Interviewer: An arginine on a target helix, with phenylalanines nearby, marks this site on a thioredoxin protein from Alphaproteobacteria. Our binder is an antibody Fv.

The target sequence is: MLKKLDQIEEARKLGDPVALERELAANPDNHEARLKLAKILNVEGRRDEAAEHLLQIMRKDRAFDDDGARRQLLQFFEVWGFKDPATVAARRKLSAMLFS

The starting design is: VH: QVQLVQSGAEVKKPGSSVKVSCKASGYTFIGADYHWVRQAPGQGLEWMGEIYPDLGVTDYNQRFKGRVTITADESTSTAYMELSSLRSEDTAVYYCARYVIDNPYPIDIWGQGTLVTVSS VL: DIVMTQTPLSLSVTPGQPASISCRSSQSVVLSNGLTTLHWYLQKPGQSPQLLIYEVSNRFSGVPDRFSGSGSGTDFTLKISRVEAEDVGVYYCMQMSNNPDTFGQGTKLEIK

Predicted structure:
């Protein structure tokens, strides 16, 4: 309960998702905006979309924010559970990216 | 052929450590999770933990946290389980088993088991 | 921990007769997406466990159709329609929904 409330409060500080989507339409490589959007999508329960945004950061710039997209993705997995279907789907995509 | 081959039986003294290996072949090592399960003589199955080599993450049964270390070496396609501060009640067969992450079934392949006997 | 309780713990069956094994979980074993992580394993004498049934009712590759699984909520059942000599061993139910993964105590099947 307290961890969920902290996540909701953090998400509110990250900005308006509509505004972040507009920033990404103008500049698809704005990794900071994409990371913020992923955190908001996660709190909204849109797990597959949140993971895809983090994977997109890793495809373009793995070193962004000191490997920050990977770190955030692992934090999502800890909350979702490592056997959750969204976690498994994201791990498949991560494995495909590492071997390609 | 797909298989998991474990290291041989060991006899250990109380207070020592044991490290069991589990070598995978016939598939891509990093595409699976590796579970460790033990079975004391005449008893049931007890899950010890697992490793996700693709993520570099381990997940332990809290009963063993502090005594068990699970690792993986992608270069040799081998998972390891180390149990420290051994006691007589740790006498068991130790199994490794795989769970393929893009596969519809759970653990599908088990190693042959490794008997660890703890006695003075 | 999710406690998995099997009944009976021992079963002696005349060849050709049916067998039924019950597994009850102390709490839900359903993931957030609706998948039920209830699985059945057979450990034949002197062997490693082998997968029989996954996600309540799906037979693993090569498992004879005399094996079936059913259940919902916290109550699950493995049935063997006609027991054969090769079915001897210990049957375990298992859940993989939360840490730790847990097994039932096992049900030993013997031929009488």
């Amino acid at each position: 309960m307290l961890k969920k409330l902290d996540q909701i409060e953090e998400a509110r500080k990250l900005g308006d998702p509509v505004a972040l989507e507009r920033e990404l339409a103008a500049n698809p490589d704005n990794h900071e905006a994409r990371l913020k959007l992923a955190k908001i999508l996660n709190v909204e329960g849109r797990r597959d979309e949140a993971a895809e945004h983090l994977l997109q950061i890793m495809r373009k710039d793995r070193a962004f924010d000191d490997d920050g997209a990977r770190r955030q993705l692992l934090q999502f997995f800890e909350v979702w559970g490592f056997k959750d279907p969204a976690t498994v789907a994201a791990r498949r995509k991560l494995s495909a990216m590492l071997f390609s | 052929q797909v298989q998991l081959v474990q290291s041989g039986a060991e006899v250990k003294k109380p207070g020592s450590s044991v490290k069991v290996s589990c070598k995978a072949s016939g598939y891509t090592f990093i595409g699976a999770d590796y579970h460790w399960v033990r079975q004391a003589p005449g008893q049931g199955l007890e899950w010890m933990g697992e490793i996700y080599p693709d993520l570099g993450v381990t997940d332990y049964n809290q009963r063993f946290k502090g005594r068990v270390t699970i690792t993986a070496d992608e270069s040799t396609s081998t998972a390891y389980m180390e149990l420290s501060s051994l006691r007589s009640e740790d006498t068991a067969v130790y199994y490794c088993a795989r769970y393929v992450i893009d596969n519809p079934y759970p653990i599908d392949i088990w190693g042959q088991g490794t008997l660890v006997t703890v006695s003075s | 921990d999710i406690v998995m309780t099997q009944t009976p713990l021992s079963l002696s069956v005349t060849p050709g007769q049916p067998a039924s094994i019950s597994c009850r979980s102390s709490q839900s074993v359903v993931l957030s997406n609706g998948l039920t992580t209830l699985h059945w394993y057979l450990q034949k004498p002197g062997q490693s466990p082998q997968l029989l049934i996954y996600e309540v009712s799906n037979r693993f590759s090569g498992v004879p159709d005399r094996f079936s699984g059913s259940g919902s909520g916290t109550d699950f059942t493995l049935k063997i329609s006609r027991v054969e000599a090769e079915d001897v061993g210990v049957y375990y139910c298992m859940q993989m929904s939360n840490n730790p993964d847990t097994f039932g105590q096992g049900t030993k099947l013997e031929i009488k």

How do they meet?

Designer: Every structure and outcome here is a computed prediction, with nothing measured at the bench. Numbering is sequential along each chain, and binder residues carry VH or VL, while the rest are the target's. That arginine, R91, forms salt bridges with VH D33 and VH D54 and lies against VH Y52, VH L55 and VH I101. Nearby, loop residue K83 pairs with VH E50 and VL D101.

Interviewer: The first step is VL D101→P, in CDR-L3. What happens?

Designer: Predicted affinity is about the same. The salt bridge to K83 goes, and proline makes no lasting contact, so that bridge seems dispensable here. The starting sequence remains the working design.

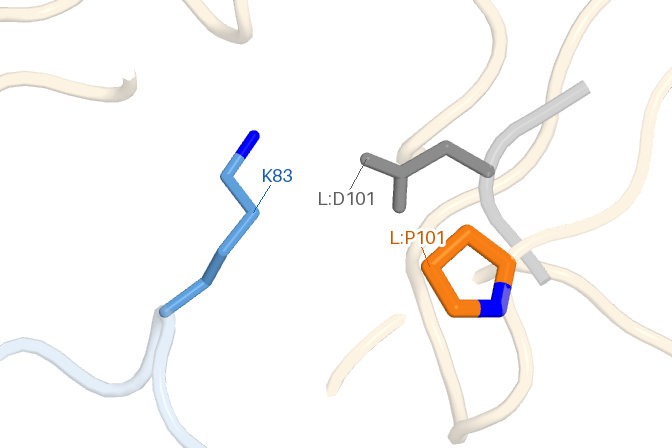
VL D101→P beside K83, with the old side chain gray, the new one orange and target residues blue. The close-ups each come from a single predicted structure, whose polar contacts are dashed; the text follows the consensus of the predictions, so the two can differ.

Interviewer: What about VH E50→H with VH G56→D?

Designer: Predicted affinity is far lower. VH E50 pairs with K83, whereas VH G56 has no stable contact. The variant cannot be placed reliably, and neither mutation can be blamed alone.

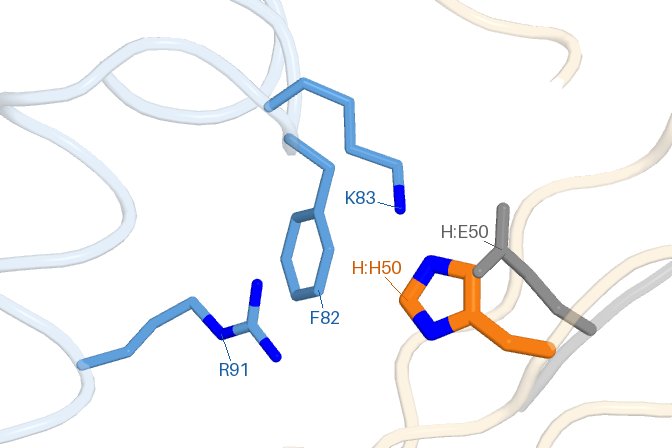
VH E50→H with F82, K83 and R91.

Interviewer: And VH D33→F, in CDR-H1?

Designer: It gives much lower predicted affinity. Phenylalanine cannot replace the aspartate's salt bridge to R91, and no convincing binding arrangement emerges. Lost charge, added bulk or both could be responsible.

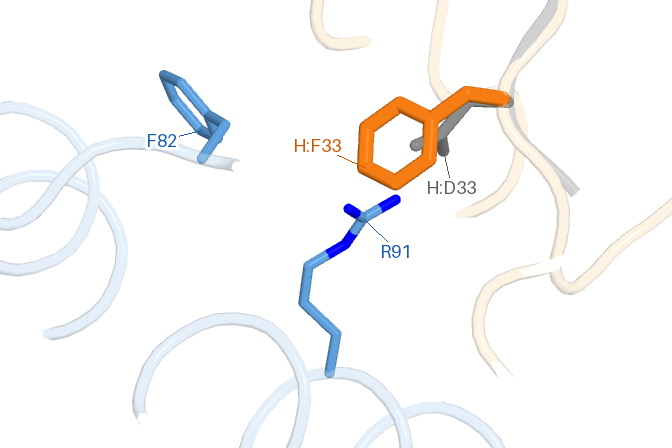
VH D33→F laid onto the earlier design's pose, with F82 and R91.

Interviewer: How does VH T28→I fare with VH D54→L?

Designer: Predicted affinity drops. VH T28 has no regular partner, while replacing VH D54 removes a charge partner of R91. The variant's placement is uncertain.

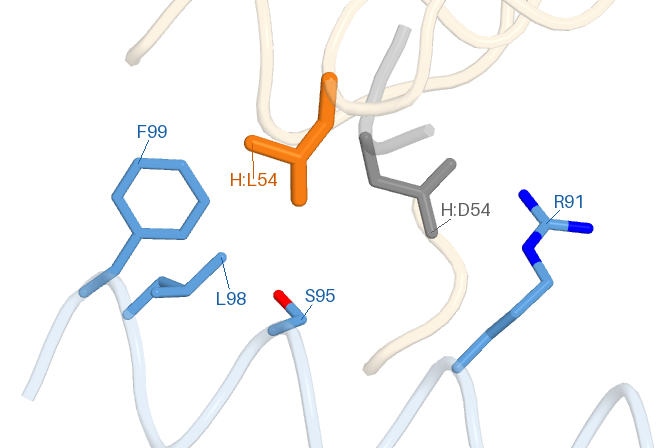
VH D54→L with R91, S95, L98 and F99.

Interviewer: And VH D54→L alone?

Designer: Predicted affinity is again lower, with placement still unresolved. This mutation is enough to cause a loss, which suggests that a nonpolar side chain is a poor substitute for the acid beside R91.

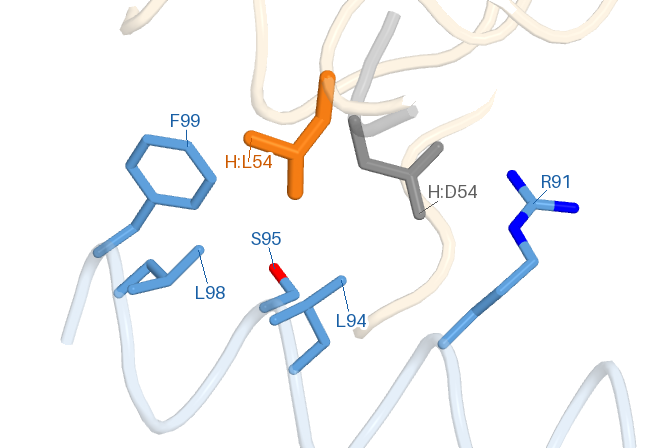
VH D54→L with R91, L94, S95, L98 and F99.

Interviewer: What comes of VH I30→T plus VL N33→D?

Designer: The pair lowers predicted affinity. In the working design, VH I30 rests against F99 and VL N33 against P85. A smaller, polar side chain or a new charge might disturb that packing, but the variant has no trustworthy pose and the effects are not separated.

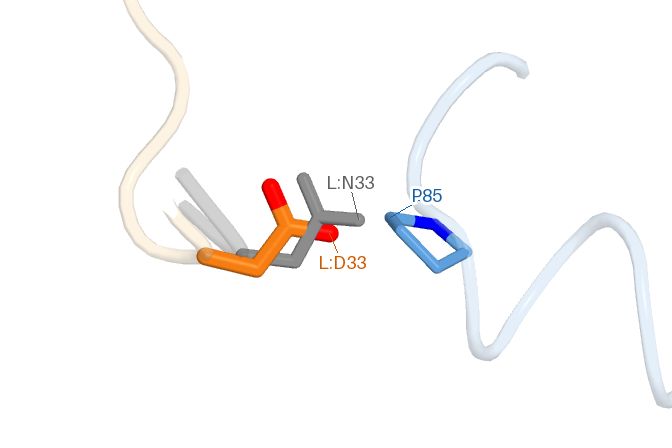
VL N33→D laid onto the earlier design's pose, with P85.

Interviewer: What does VH D102→Q do in CDR-H3?

Designer: Predicted affinity is far higher, and this becomes the working design. Aspartate simply lies against R92; glutamine keeps that contact and hydrogen-bonds to the R92 backbone, plausibly because it reaches farther and can donate a hydrogen bond. VH I101 gains packing and a backbone hydrogen bond with R92, and VL L31 meets P85, although VL S32 loses its hydrogen bonds to R47 and D84.

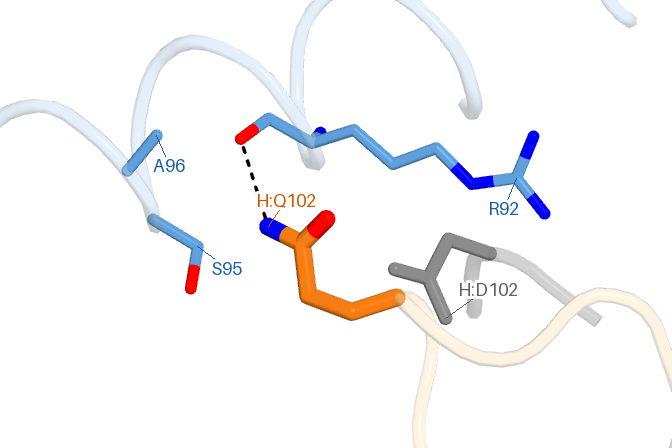
VH D102→Q with R92, S95 and A96.

Interviewer: On that background, what about VH G31→A with VH Y52→D?

Designer: Predicted affinity is lower. VH A31 and VH T28 now touch F99, and VH D52 forms a salt bridge with R91. However, VH D54 loses its own bridge to R91, and F82 loses contact with VH positions 52 and 55. Uncovering F82 may outweigh the gains, though neither mutation is isolated.

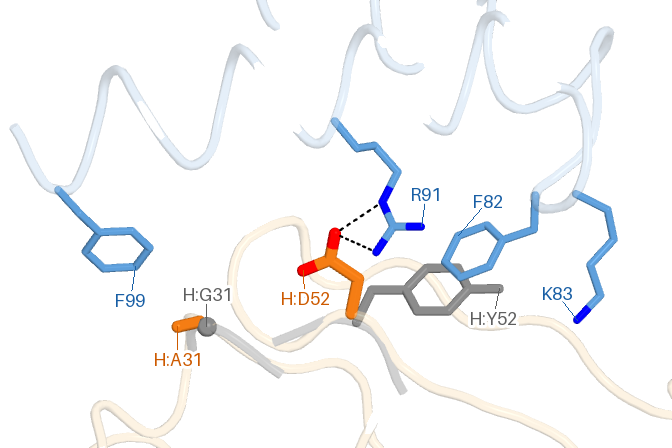
VH Y52→D and VH G31→A with F82, K83, R91 and F99.

Interviewer: And VH E50→Y with VH Y52→I?

Designer: Together they raise predicted affinity, so both join the working design. Isoleucine preserves the packing against F82 and R91, while VH Y50 gives up the K83 salt bridge and only grazes F82. K83 gains a backbone hydrogen bond with VL M96 and a hydrogen bond with VL N99. VH L55 leaves F82, and VH D54 loses R91, pairing with R70 in this design. The credit belongs to the two mutations jointly.

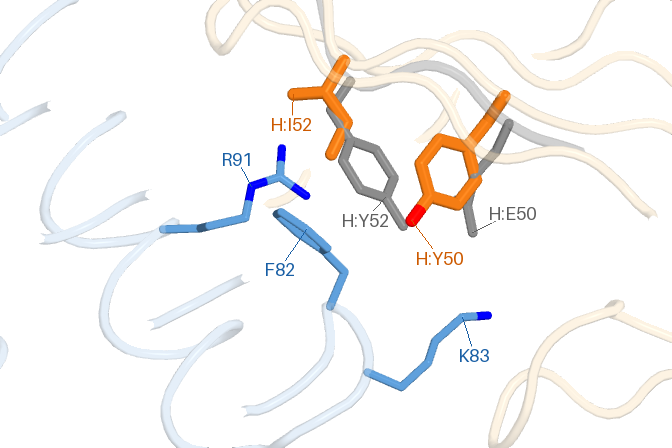
VH Y52→I and VH E50→Y with F82, K83 and R91.

Interviewer: The next step combines VH L55→G and VL M96→D. How does it compare?

Designer: Predicted affinity falls sharply. Leucine sits against F77 and R91, whereas glycine just brushes R70 and L74. VL D96 hardly reaches K83, which loses its hydrogen bonds with VL positions 96 and 99. Either mutation could account for the fall.

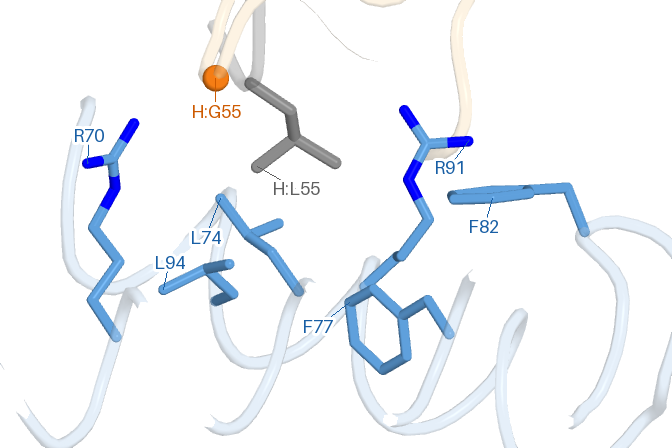
VH L55→G with R70, L74, F77, F82, R91 and L94.

Interviewer: What about VL N98→Q?

Designer: Predicted affinity is essentially unchanged. Asparagine has no consistent contact, glutamine only skims K83, and VL N99 loses its hydrogen bond to that lysine. The working design keeps asparagine.

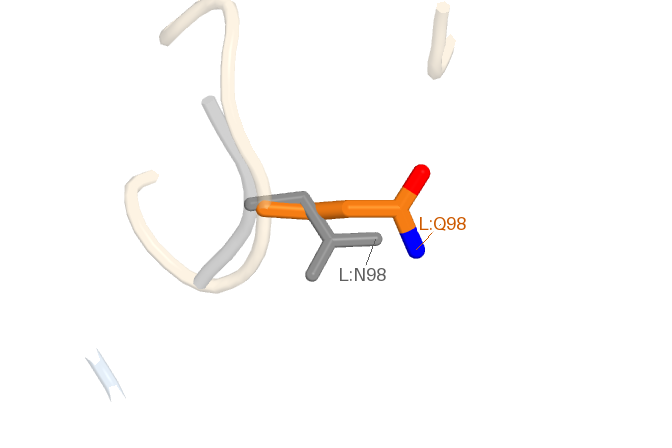
VL N98→Q, with no target residue close enough to draw.

Interviewer: And VH V57→I?

Designer: It leaves predicted affinity about level. Both branched side chains lie against F82, so the extra carbon seems to add little. Elsewhere, VH I101 loses its packing with R92. Valine stays.

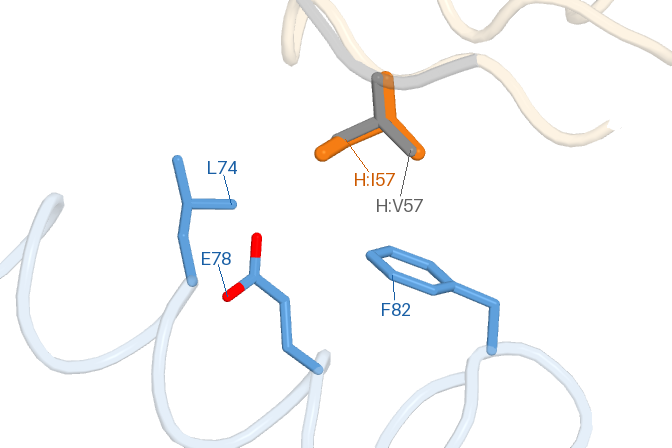
VH V57→I with L74, E78 and F82.

Interviewer: How does VL N33→M fare?

Designer: Predicted affinity comes out lower. Asparagine rests on P85, but methionine finds no settled contact, so the longer side chain may fit poorly. The VH I101 packing with R92 and the VL N99 bond to K83 also disappear.

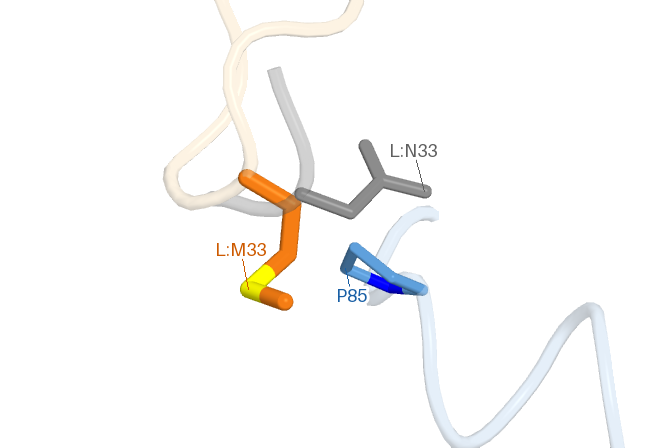
VL N33→M beside P85.

Interviewer: What happens with VH I52→W?

Designer: Predicted affinity is much lower. Tryptophan keeps F82 and R91 and adds F77 and L94, while VH L55 loses F77 and VL N99 loses K83. Tyrosine fits here in the starting design, so perhaps the larger double ring crowds its neighbours. Touching more of the target need not mean fitting it better.

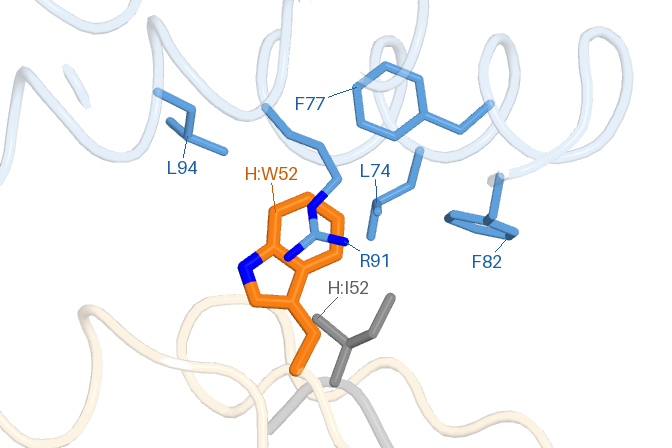
VH I52→W with L74, F77, F82, R91 and L94.

Interviewer: And VH I101→Y?

Designer: There is a large drop in predicted affinity. Tyrosine still meets R91 but loses isoleucine's packing and backbone hydrogen bond with R92. VH Q102 also releases the R92 backbone, and VL N99 releases K83. The ring probably shifts CDR-H3 against the helix.

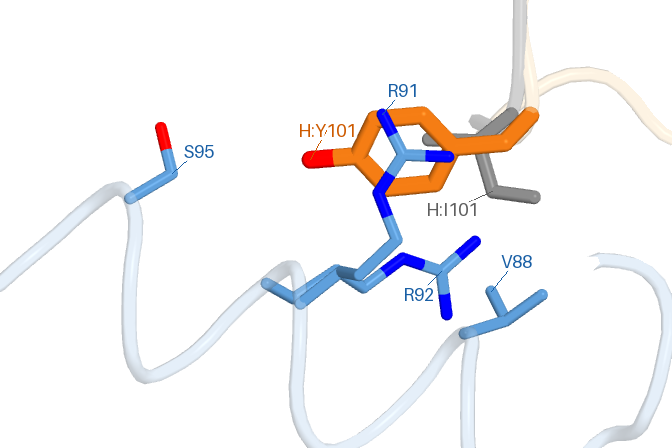
VH I101→Y with V88, R91, R92 and S95, the old binder laid onto the new pose.

Interviewer: What does VL D101→Y do?

Designer: It lowers predicted affinity greatly. The K83 salt bridge is gone, and the binder sits differently, with tyrosine against F99. Since proline is tolerated here in the starting design, charge loss alone is an incomplete explanation. Bulk may matter, or the bridge may count for more once VH E50 is absent.

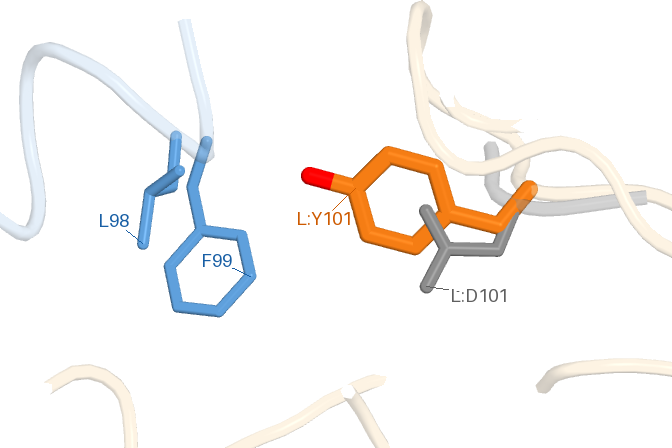
VL D101→Y with L98 and F99, the old binder laid onto the new pose.

Interviewer: Which design comes out best overall?

Designer: The one carrying VH E50→Y, VH Y52→I and VH D102→Q. Its predicted affinity is far higher than the start's, and its interface is modelled with confidence.

Its sequence is: VH: QVQLVQSGAEVKKPGSSVKVSCKASGYTFIGADYHWVRQAPGQGLEWMGYIIPDLGVTDYNQRFKGRVTITADESTSTAYMELSSLRSEDTAVYYCARYVIQNPYPIDIWGQGTLVTVSS VL: DIVMTQTPLSLSVTPGQPASISCRSSQSVVLSNGLTTLHWYLQKPGQSPQLLIYEVSNRFSGVPDRFSGSGSGTDFTLKISRVEAEDVGVYYCMQMSNNPDTFGQGTKLEIK

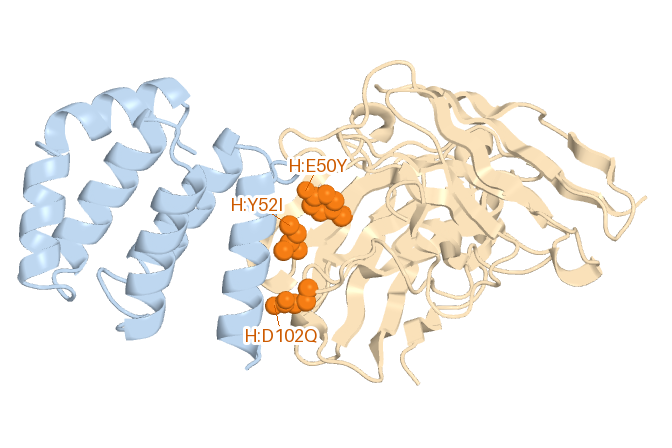
The final complex, with the target pale blue, the binder pale orange and side chains that differ from the start as orange spheres.

Interviewer: So what does this target want from a binder?

Designer: The predictions favor acids facing its arginines: VH D33 at R91 and VH D54 at R70. They favor medium-sized aliphatic side chains, VH I52, VH L55 and VH V57, across F77, F82 and R91, with VH Y50 accompanying VH I52, and VH I30 covering F99. In CDR-H3, they favor VH I101 against R91 and R92, and the amide of VH Q102, which bonds to S95 and the R92 backbone and gives the clearest single gain. VL N33 meets P85, while VL M96, VL N99 and VL D101 hold K83 through polar contacts.

They disfavor the bulky replacements VH F33, VH W52, VH Y101 and VL Y101, as well as nonpolar substitutes for VH D54 and VL N33. Less certainly, because those mutations come paired with others, they disfavor stripping the packing from VH positions 52 and 55.